The target was a CRM domain-containing protein from Methanocella.

Target sequence: METKRILELRGQAAKIEASTHVGKNGVTPSLIDELKRQLKDNKLIKVKLLKSAVEAMPREELAKELAEKTRSELIEVKGNTVVLFKR

Starting nanobody (VHH) binder, numbered sequentially along the chain: QVQLVESGGGMVQPGGSLRLSCAASGFTSSVLVSHWVRRAPGKGPEWVSTISGFDGDTYYADSVKGRFTISRDNAKNTLYLQMNSLKPEDTALYYCAKSWFLDVSNLSLIDYWGQGTQVTVSS

Here is the predicted structure of the unmutated complex.
């Protein structure tokens, strides 16, 4: 995989909207199941971390847990959004 | 205590080959992305290659593409860099590195660094 492939993923991430939110209940099994379905269909997804989720757990830890449990690559954490990628 | 230890550096003639190794210990997460980064004399650090944590996708800087191959042995927690067709400009201190983020074009995103192993390519 080439260097410009990584740059393309980041550029694509800037153009997508978050369709799924992490709220006060944090990273739940049902959330993970939904994110896995989205990754299977779209490969690159954006997840919004609501203030209530970040108050319960630091956003970096939430991002790492999301990536680990969905078995995807962590592309970006910017503001309260997380970008995940799975080939 | 996490630790990254590089080995396999040395002196080699132009056109030669070397294989670098990086032994990792103390890491508990399979999500971590692995990288090789080099620092040539008088220059800043330069990203060389990446292998993703789960899928094993590989990425290369244009300057090494076709000559270098990154690989890993998950059973031994060891990262490798096979370097072929070496050139004097490949002379550098080579670091093993790990990050949570796949894209480390900003090297400050690297979370863990080894001490480095010296590669010197000269006639």
């Amino acid at each position: 995989m080439e260097t410009k492939r990584i740059l393309e993923l980041r550029g694509q991430a800037a153009k997508i909207e978050a369709s799924t939110h992490v709220g006060k209940n944090g990273v739940t099994p049902s959330l993970i199941d939904e994110l896995k379905r989205q990754l299977k269909d779209n490969k690159l997804i954006k997840v919004k971390l609501l203030k209530s989720a970040v108050e319960a757990m630091p956003r970096e830890e939430l991002a790492k847990e999301l990536a680990e449990k969905t078995r995807s690559e962590l592309i970006e954490v910017k503001g309260n959004t997380v970008v995940l990628f799975k080939r | 205590q996490v630790q990254l230890v590089e080995s396999g550096g040395g002196m080699v003639q132009p056109g030669g080959s070397l294989r670098l190794s990086c032994a990792a210990s103390g890491f508990t997460s399979s999500v971590l992305v692995s990288h090789w980064v080099r620092r040539a004399p008088g220059k800043g650090p330069e990203w060389v290659s990446t292998i993703s944590g789960f899928d094993g996708d590989t990425y290369y800087a244009d300057s090494v593409k076709g000559r270098f191959t990154i690989s890993r042995d998950n059973a031994k927690n060891t990262l490798y860099l096979q370097m072929n067709s070496l050139k004097p400009e490949d002379t550098a201190l080579y670091y093993c590195a790990k990050s949570w983020f796949l894209d480390v074009s900003n090297l400050s995103l690297i979370d863990y660094w080894g001490q480095g192993t010296q590669v010197t390519v000269s006639s």

All structures and outcomes described here were predicted by a model rather than measured, and real binding may differ.

Trial 1 introduced F101→N + S105→Y into the binder's CDR3. F101 had rested against the target strand L74–V77, while S105 had no steady partner. The pair was predicted to be deleterious. The variant could not be placed reliably on the target. Loss of the aromatic ring over the strand was a plausible cause, although the two replacements were not separated.

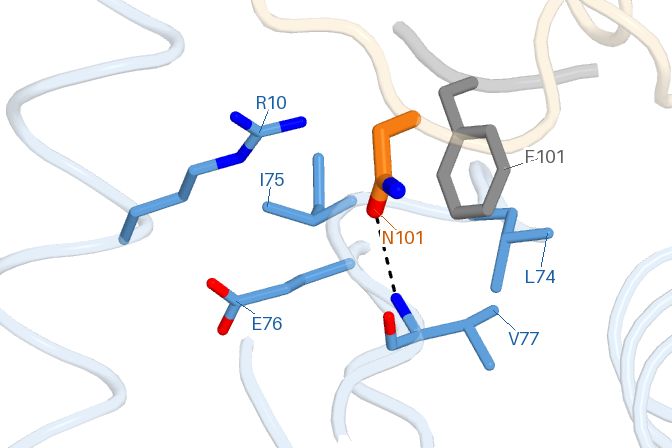
Binder F101→N near target R10 and L74–V77, with the old side chain in gray, the new one in orange and target residues in blue. Only one of the repeated predictions is pictured each time, with dashes for its possible hydrogen bonds; only those that persist from model to model count as bonds in the text.

In trial 2, V33→T altered a CDR1 residue that only grazed target E73. The variant was inferior by the score, and its position on the target was uncertain. So slight a contact explained little. Threonine is close to valine in shape, so its hydroxyl may have been unsuited to a nonpolar site within the binder.

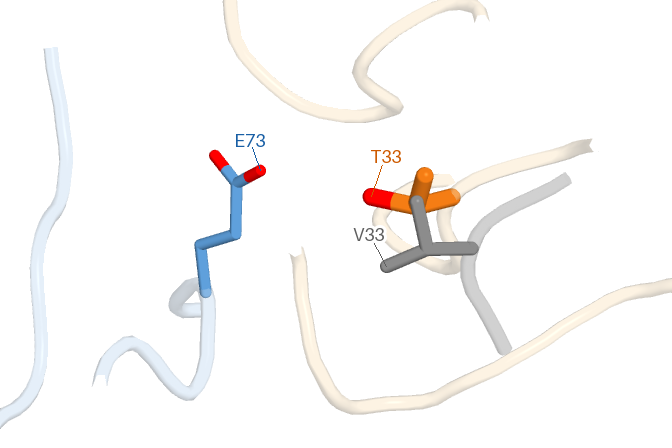
Binder V33→T beside target E73.

Trial 3 combined F54→H + F101→Y. In CDR2, F54 had leaned on target R71 and formed a backbone hydrogen bond to target E73, while F101 covered target L74–V77. The result was a predicted gain, and this variant became the parent sequence. Both new residues kept the contacts of their predecessors, which left the gain unexplained. More polar rings may have suited a surface bordered by charged residues, but neither replacement could be credited alone.

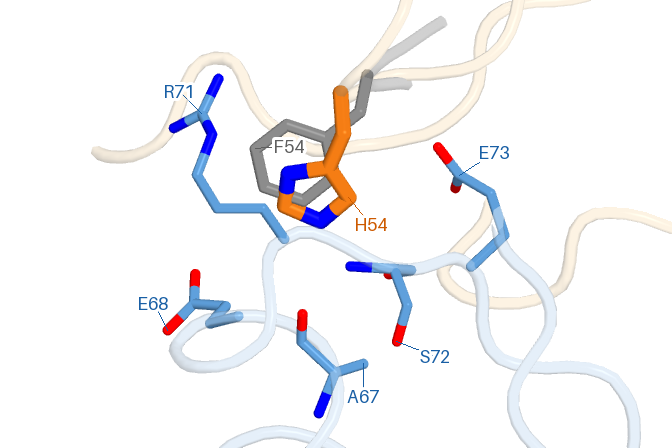
Binder F54→H with target A67, E68 and R71–E73.

Trial 4 tested V33→N at the binder position that lay at the edge of target E73. A large predicted loss followed, and the model settled on no dependable arrangement. Both asparagine and threonine had now fared worse than valine, suggesting that a nonpolar side chain here helped to support the binding loops.

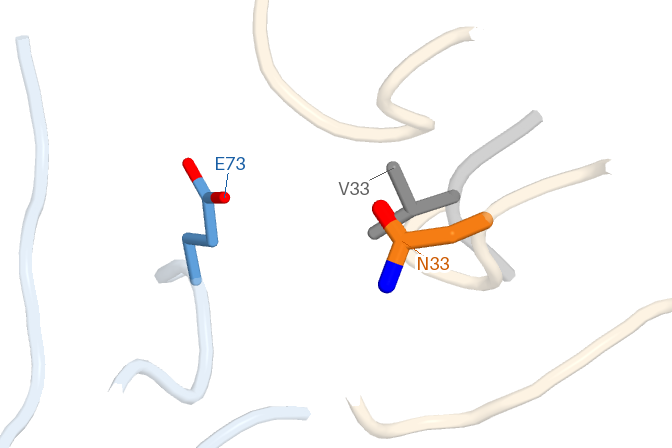
Binder V33→N beside target E73.

In trial 5, W100→L replaced a CDR3 tryptophan that lay against K64 and E68 on a target helix. It was predicted to destabilize the complex severely, and no contacts could be assigned with confidence. A broad ring can cover the aliphatic stems of lysine and glutamate, and leucine was probably too small to do the same.

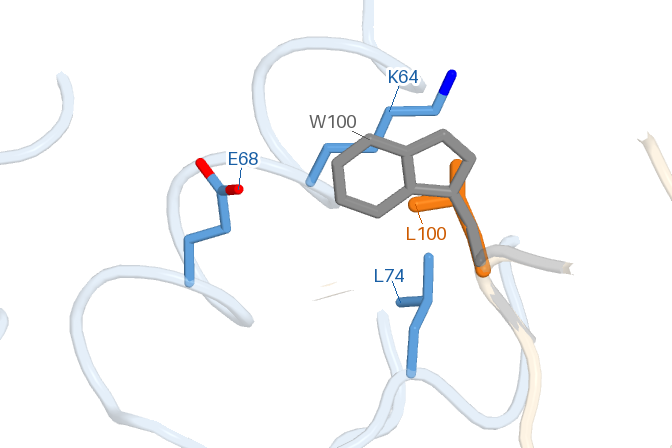
Binder W100→L, overlaid on the parent's pose, with target K64, E68 and L74.

Trial 6 made the replacement H54→K, where the histidine had contacted target R71 and hydrogen-bonded through its backbone to target E73. The variant was far inferior by the score and lacked a well-defined binding mode. Lysine would have brought a positive charge close to target R71, a likely repulsion that phenylalanine and a mostly neutral histidine avoided.

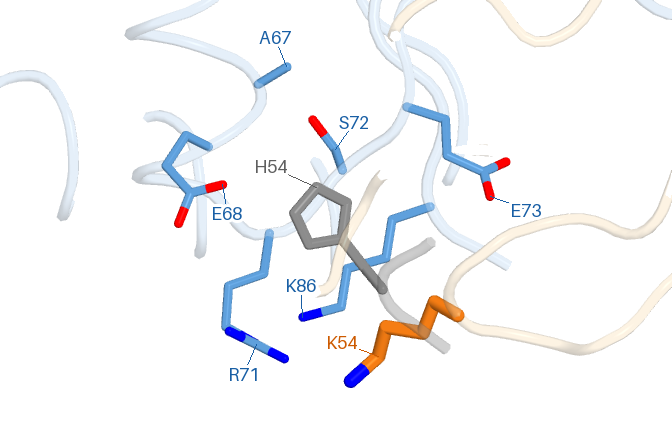
Binder H54→K with target A67, E68, R71–E73 and K86.

Trial 7 examined Y59→R in CDR2, where the tyrosine sat against E2 and I6 of the target's N-terminal helix. This was predicted to weaken binding greatly. The model could not position the variant reliably. A flexible, charged side chain was probably a poor substitute for a ring over target I6, and nearby target R5 may have repelled it.

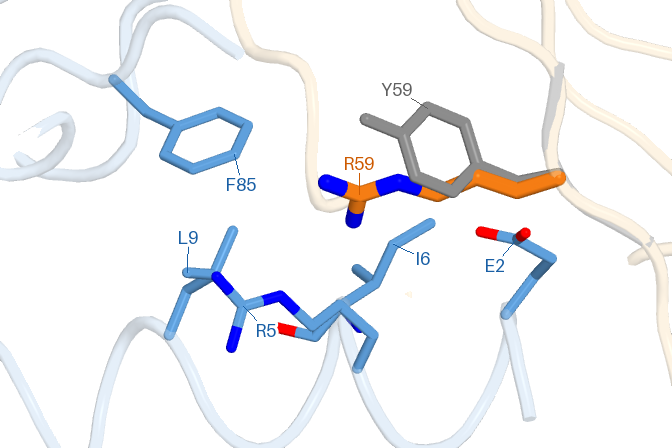
Binder Y59→R, overlaid on the parent's pose, with target E2, R5, I6, L9 and F85.

In trial 8, Y59→H put a different ring at the same contact with target E2 and I6. The outcome was a predicted loss, though a smaller one than with arginine. The new contacts were again unresolved. Histidine may have preserved part of the flat surface while being too small and polar to match tyrosine.

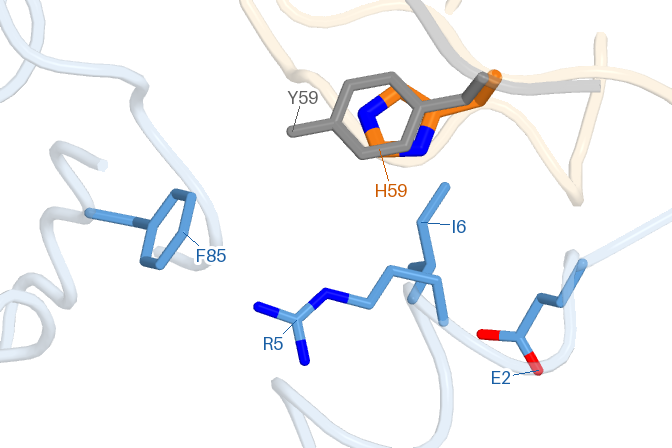
Binder Y59→H with target E2, R5, I6 and F85.

Trial 9 lengthened a CDR1 side chain with V31→L, at a position that had touched target E68. The replacement was predicted to be neutral, and the parent sequence was retained. L31 gave up that contact and only brushed target R71, while binder D55 gained a backbone hydrogen bond to target R87. These shifts may have offset each other, or this position may have contributed little.

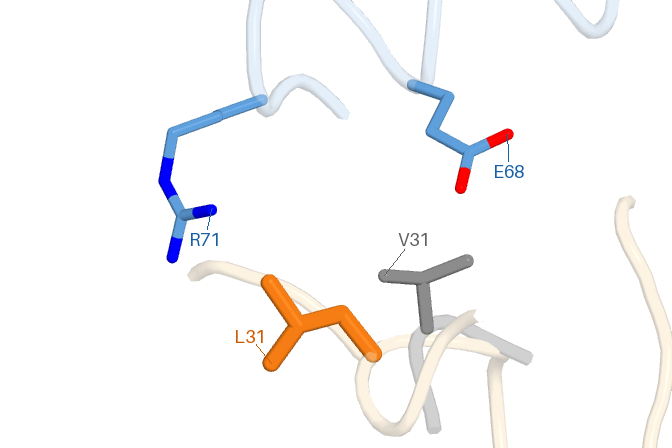
Binder V31→L with target E68 and R71.

Trial 10 replaced three binder aspartates through D55→A + D57→Y + D103→G. D55 had formed a salt bridge with target K86, D57 had lain along target R87 and paired with its charge, and D103 had contacted target I6 and R10. The combination was predicted to destabilize the complex, and it yielded no trustworthy geometry. Removing negative charge opposite basic target residues was the likely cause, although the share of each replacement was unknown.

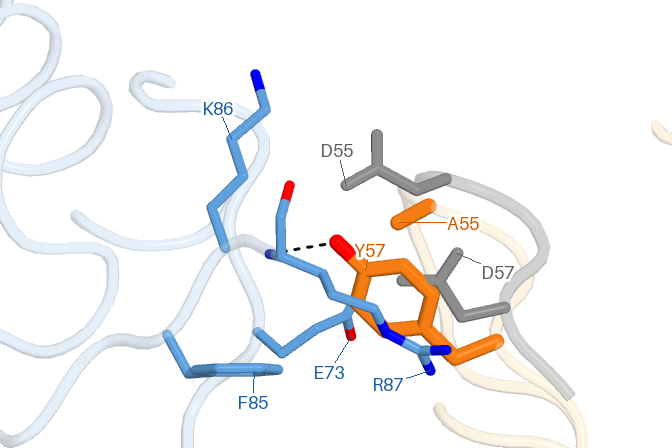
Binder D55→A + D57→Y with target E73 and F85–R87.

Trial 11 paired G53→P + D55→N in CDR2. The backbone of G53 had hydrogen-bonded to target E73, and D55 had formed its salt bridge with target K86. The pair was predicted to be strongly deleterious, with the binder's placement left in doubt. Proline lacks a backbone NH and restricts the shape of a turn, while asparagine lacks the charge for a salt bridge, so either could have been responsible.

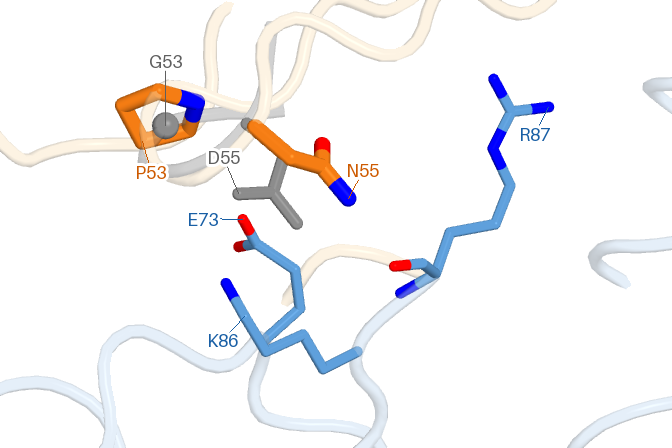
Binder G53→P + D55→N, overlaid on the parent's pose, with target E73, K86 and R87.

Trial 12 comprised S52→I + Y59→F + W100→Q. S52 had adjoined target E73, Y59 had met target E2 and I6, and W100 had covered target K64 and E68. By the score, the variant was far inferior to the parent sequence. Its interface could not be defined. Losing the ring at position 100 may have mattered, as in trial 5, but crowding by isoleucine or removal of the tyrosine hydroxyl could also have contributed.

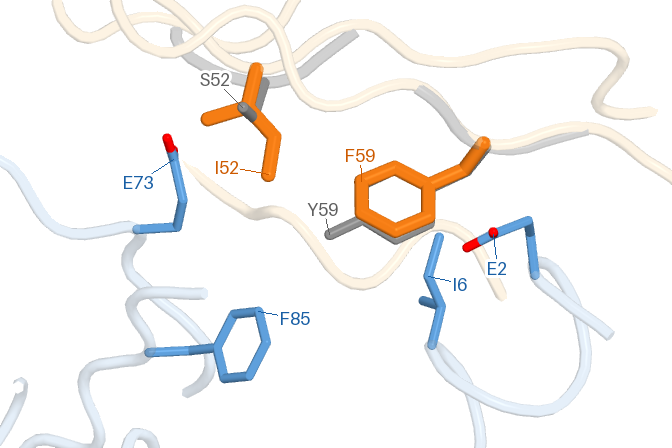
Binder S52→I + Y59→F, overlaid on the parent's pose, with target E2, I6, E73 and F85.

In trial 13, S52→D alone changed the small binder residue next to target E73. It produced a large predicted loss, and no reliable complex emerged. The new carboxylate would have faced that of the target glutamate, with binder D55 also nearby, so repulsion between like charges was the probable explanation.

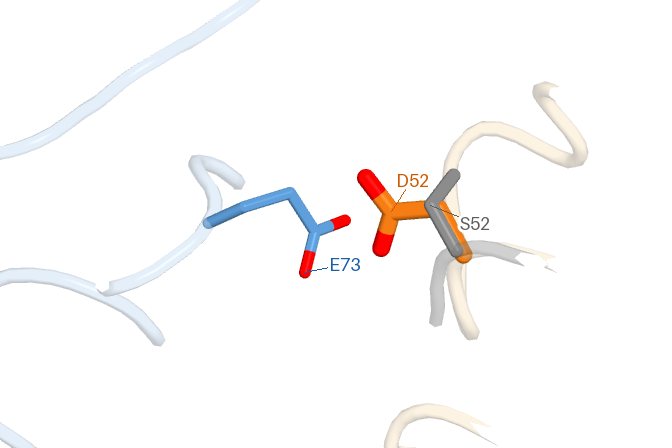
Binder S52→D, overlaid on the parent's pose, beside target E73.

Trial 14 introduced H54→I + W100→Y + S105→G. H54 had contacted target R71 and made a backbone hydrogen bond to target E73, W100 had rested on target K64 and E68, and S105 had just reached target R10. The set was predicted to be beneficial and was carried forward as the parent sequence.

I54 stayed against target R71 but lost the hydrogen bond. Y100 kept target K64, lost E68 and formed a backbone-to-backbone hydrogen bond with target L74, while G105 lightly touched target M1. Elsewhere, binder V31 and W47 gained contacts with target R71 and M1, respectively, and binder D57 gained a salt bridge with target R5. Binder S52 and K65 lost their respective contacts with target E73 and E2. The interface appeared to have shifted as a whole, and the gain could not be assigned to one replacement.

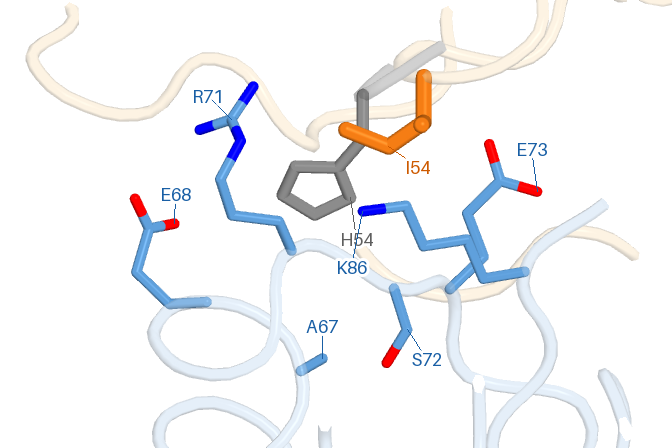
Binder H54→I with target A67, E68, R71–E73 and K86.

Trial 15 applied D55→G + D57→N. In the parent sequence, both aspartates lay against target R87 and formed salt bridges with it. D55 also made backbone-mediated hydrogen bonds with that residue and sat near the like charge of target E73, while D57 also paired with target R5. The variant was predicted to weaken binding greatly, and its contacts could not be established. As in trial 10, the loss of charge pairing probably mattered, apparently outweighing any relief of repulsion from target E73.

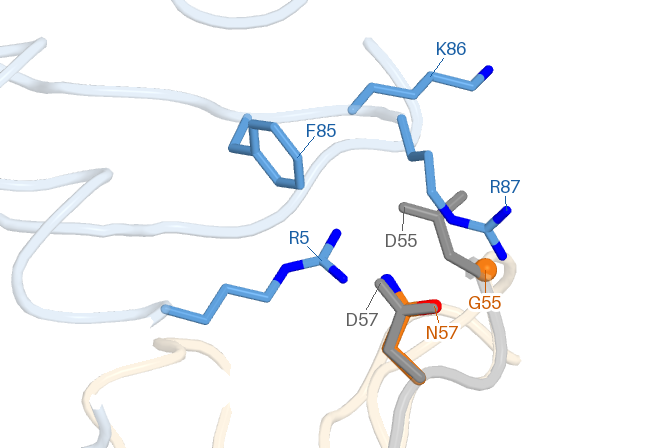
Binder D55→G + D57→N, overlaid on the parent's pose, with target R5 and F85–R87.

In trial 16, L102→F enlarged a CDR3 residue that nestled against target I6 and I75 and shared a backbone-to-backbone hydrogen bond with target L74. The replacement was predicted to be highly deleterious. The model found no convincing placement for the variant. The space between the target's helix and strand may have been too tight for a rigid ring, which could also have pulled the paired backbones apart.

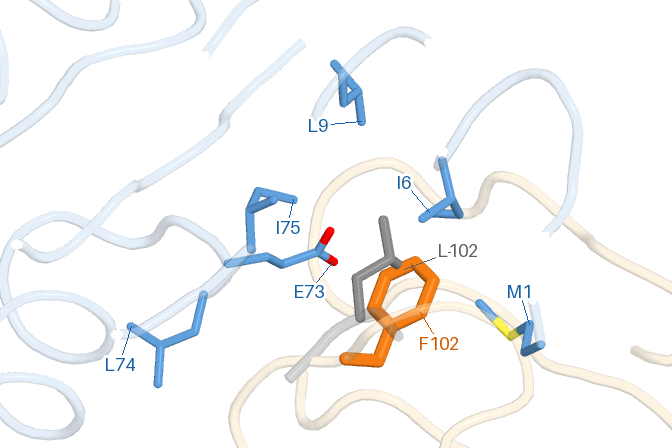
Binder L102→F, overlaid on the parent's pose, with target M1, I6, L9 and E73–I75.

Trial 17 tested Y100→W, where the tyrosine had contacted target K64 and hydrogen-bonded to the backbone of target L74. The replacement was predicted to strengthen binding and was kept. W100 lost that hydrogen bond but spanned both K64 and E68 of the target. Binder S29 gained a contact with target E68, and binder D55 gained a backbone hydrogen bond to target E73 and a salt bridge with target K86. Binder V31, W47 and D103 lost contacts with target R71, M1 and I6, respectively. The larger ring probably covered the helix better, which suggested that the gain in trial 14 had come from I54, G105 or both.

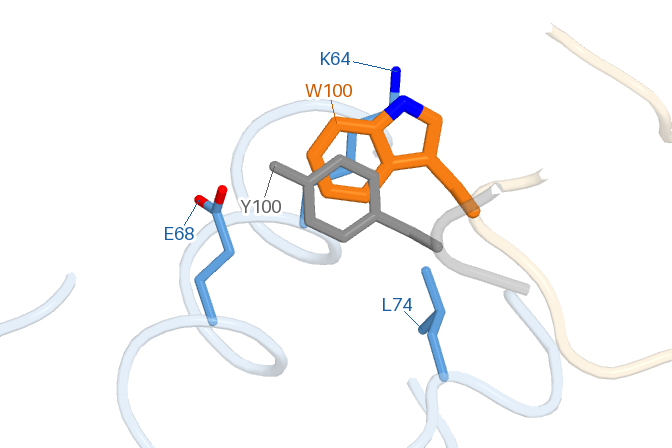
Binder Y100→W with target K64, E68 and L74.

The variant from trial 17 was the best overall. It differed from the start by F54→I + F101→Y + S105→G and was far superior to it by the score, although its interface was predicted with only moderate confidence.

Final binder sequence: QVQLVESGGGMVQPGGSLRLSCAASGFTSSVLVSHWVRRAPGKGPEWVSTISGIDGDTYYADSVKGRFTISRDNAKNTLYLQMNSLKPEDTALYYCAKSWYLDVGNLSLIDYWGQGTQVTVSS

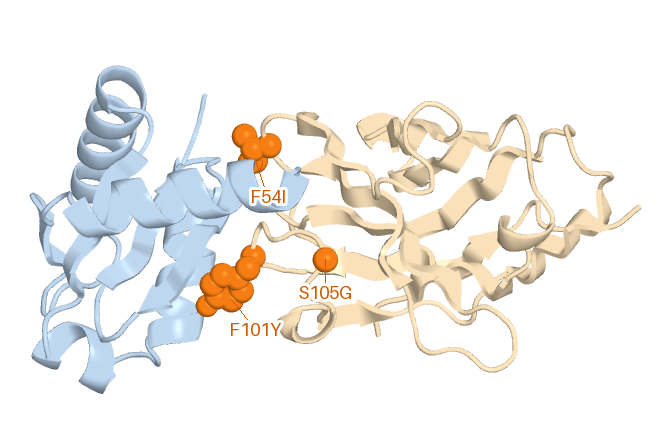
The whole final complex, with the target in pale blue, the binder in pale orange and the side chains that differ from the start as orange spheres.

Taken together, the predictions favored a binder whose CDR3 covered the target's strand and neighboring helices with closely fitted side chains. Binder position 100 called for a broad aromatic ring over target K64 and E68, with tryptophan preferred to tyrosine and leucine. A ring also appeared to suit position 101, where the final tyrosine lay along target L74–V77 and hydrogen-bonded to target E60. Leucine was favored over phenylalanine at position 102, against target I6 and I75, and binder D103 supplied a salt bridge to target R10.

In CDR2, the predictions favored small, uncharged S52 and G53 beside target E73, and an uncharged residue such as isoleucine at position 54 against target R71. They also favored aspartates at positions 55 and 57 facing target K86 and R87, and tyrosine at position 59 on the target's N-terminal helix. The evidence for positions 53, 55, 57, 101 and 103 came only from combined replacements. The binder features to avoid, by these predictions, were a negative charge at 52, a positive charge at 54 or 59, histidine at 59, a polar residue in place of V33, loss of the ring at 100, extra bulk at 102, and removal of both CDR2 aspartates.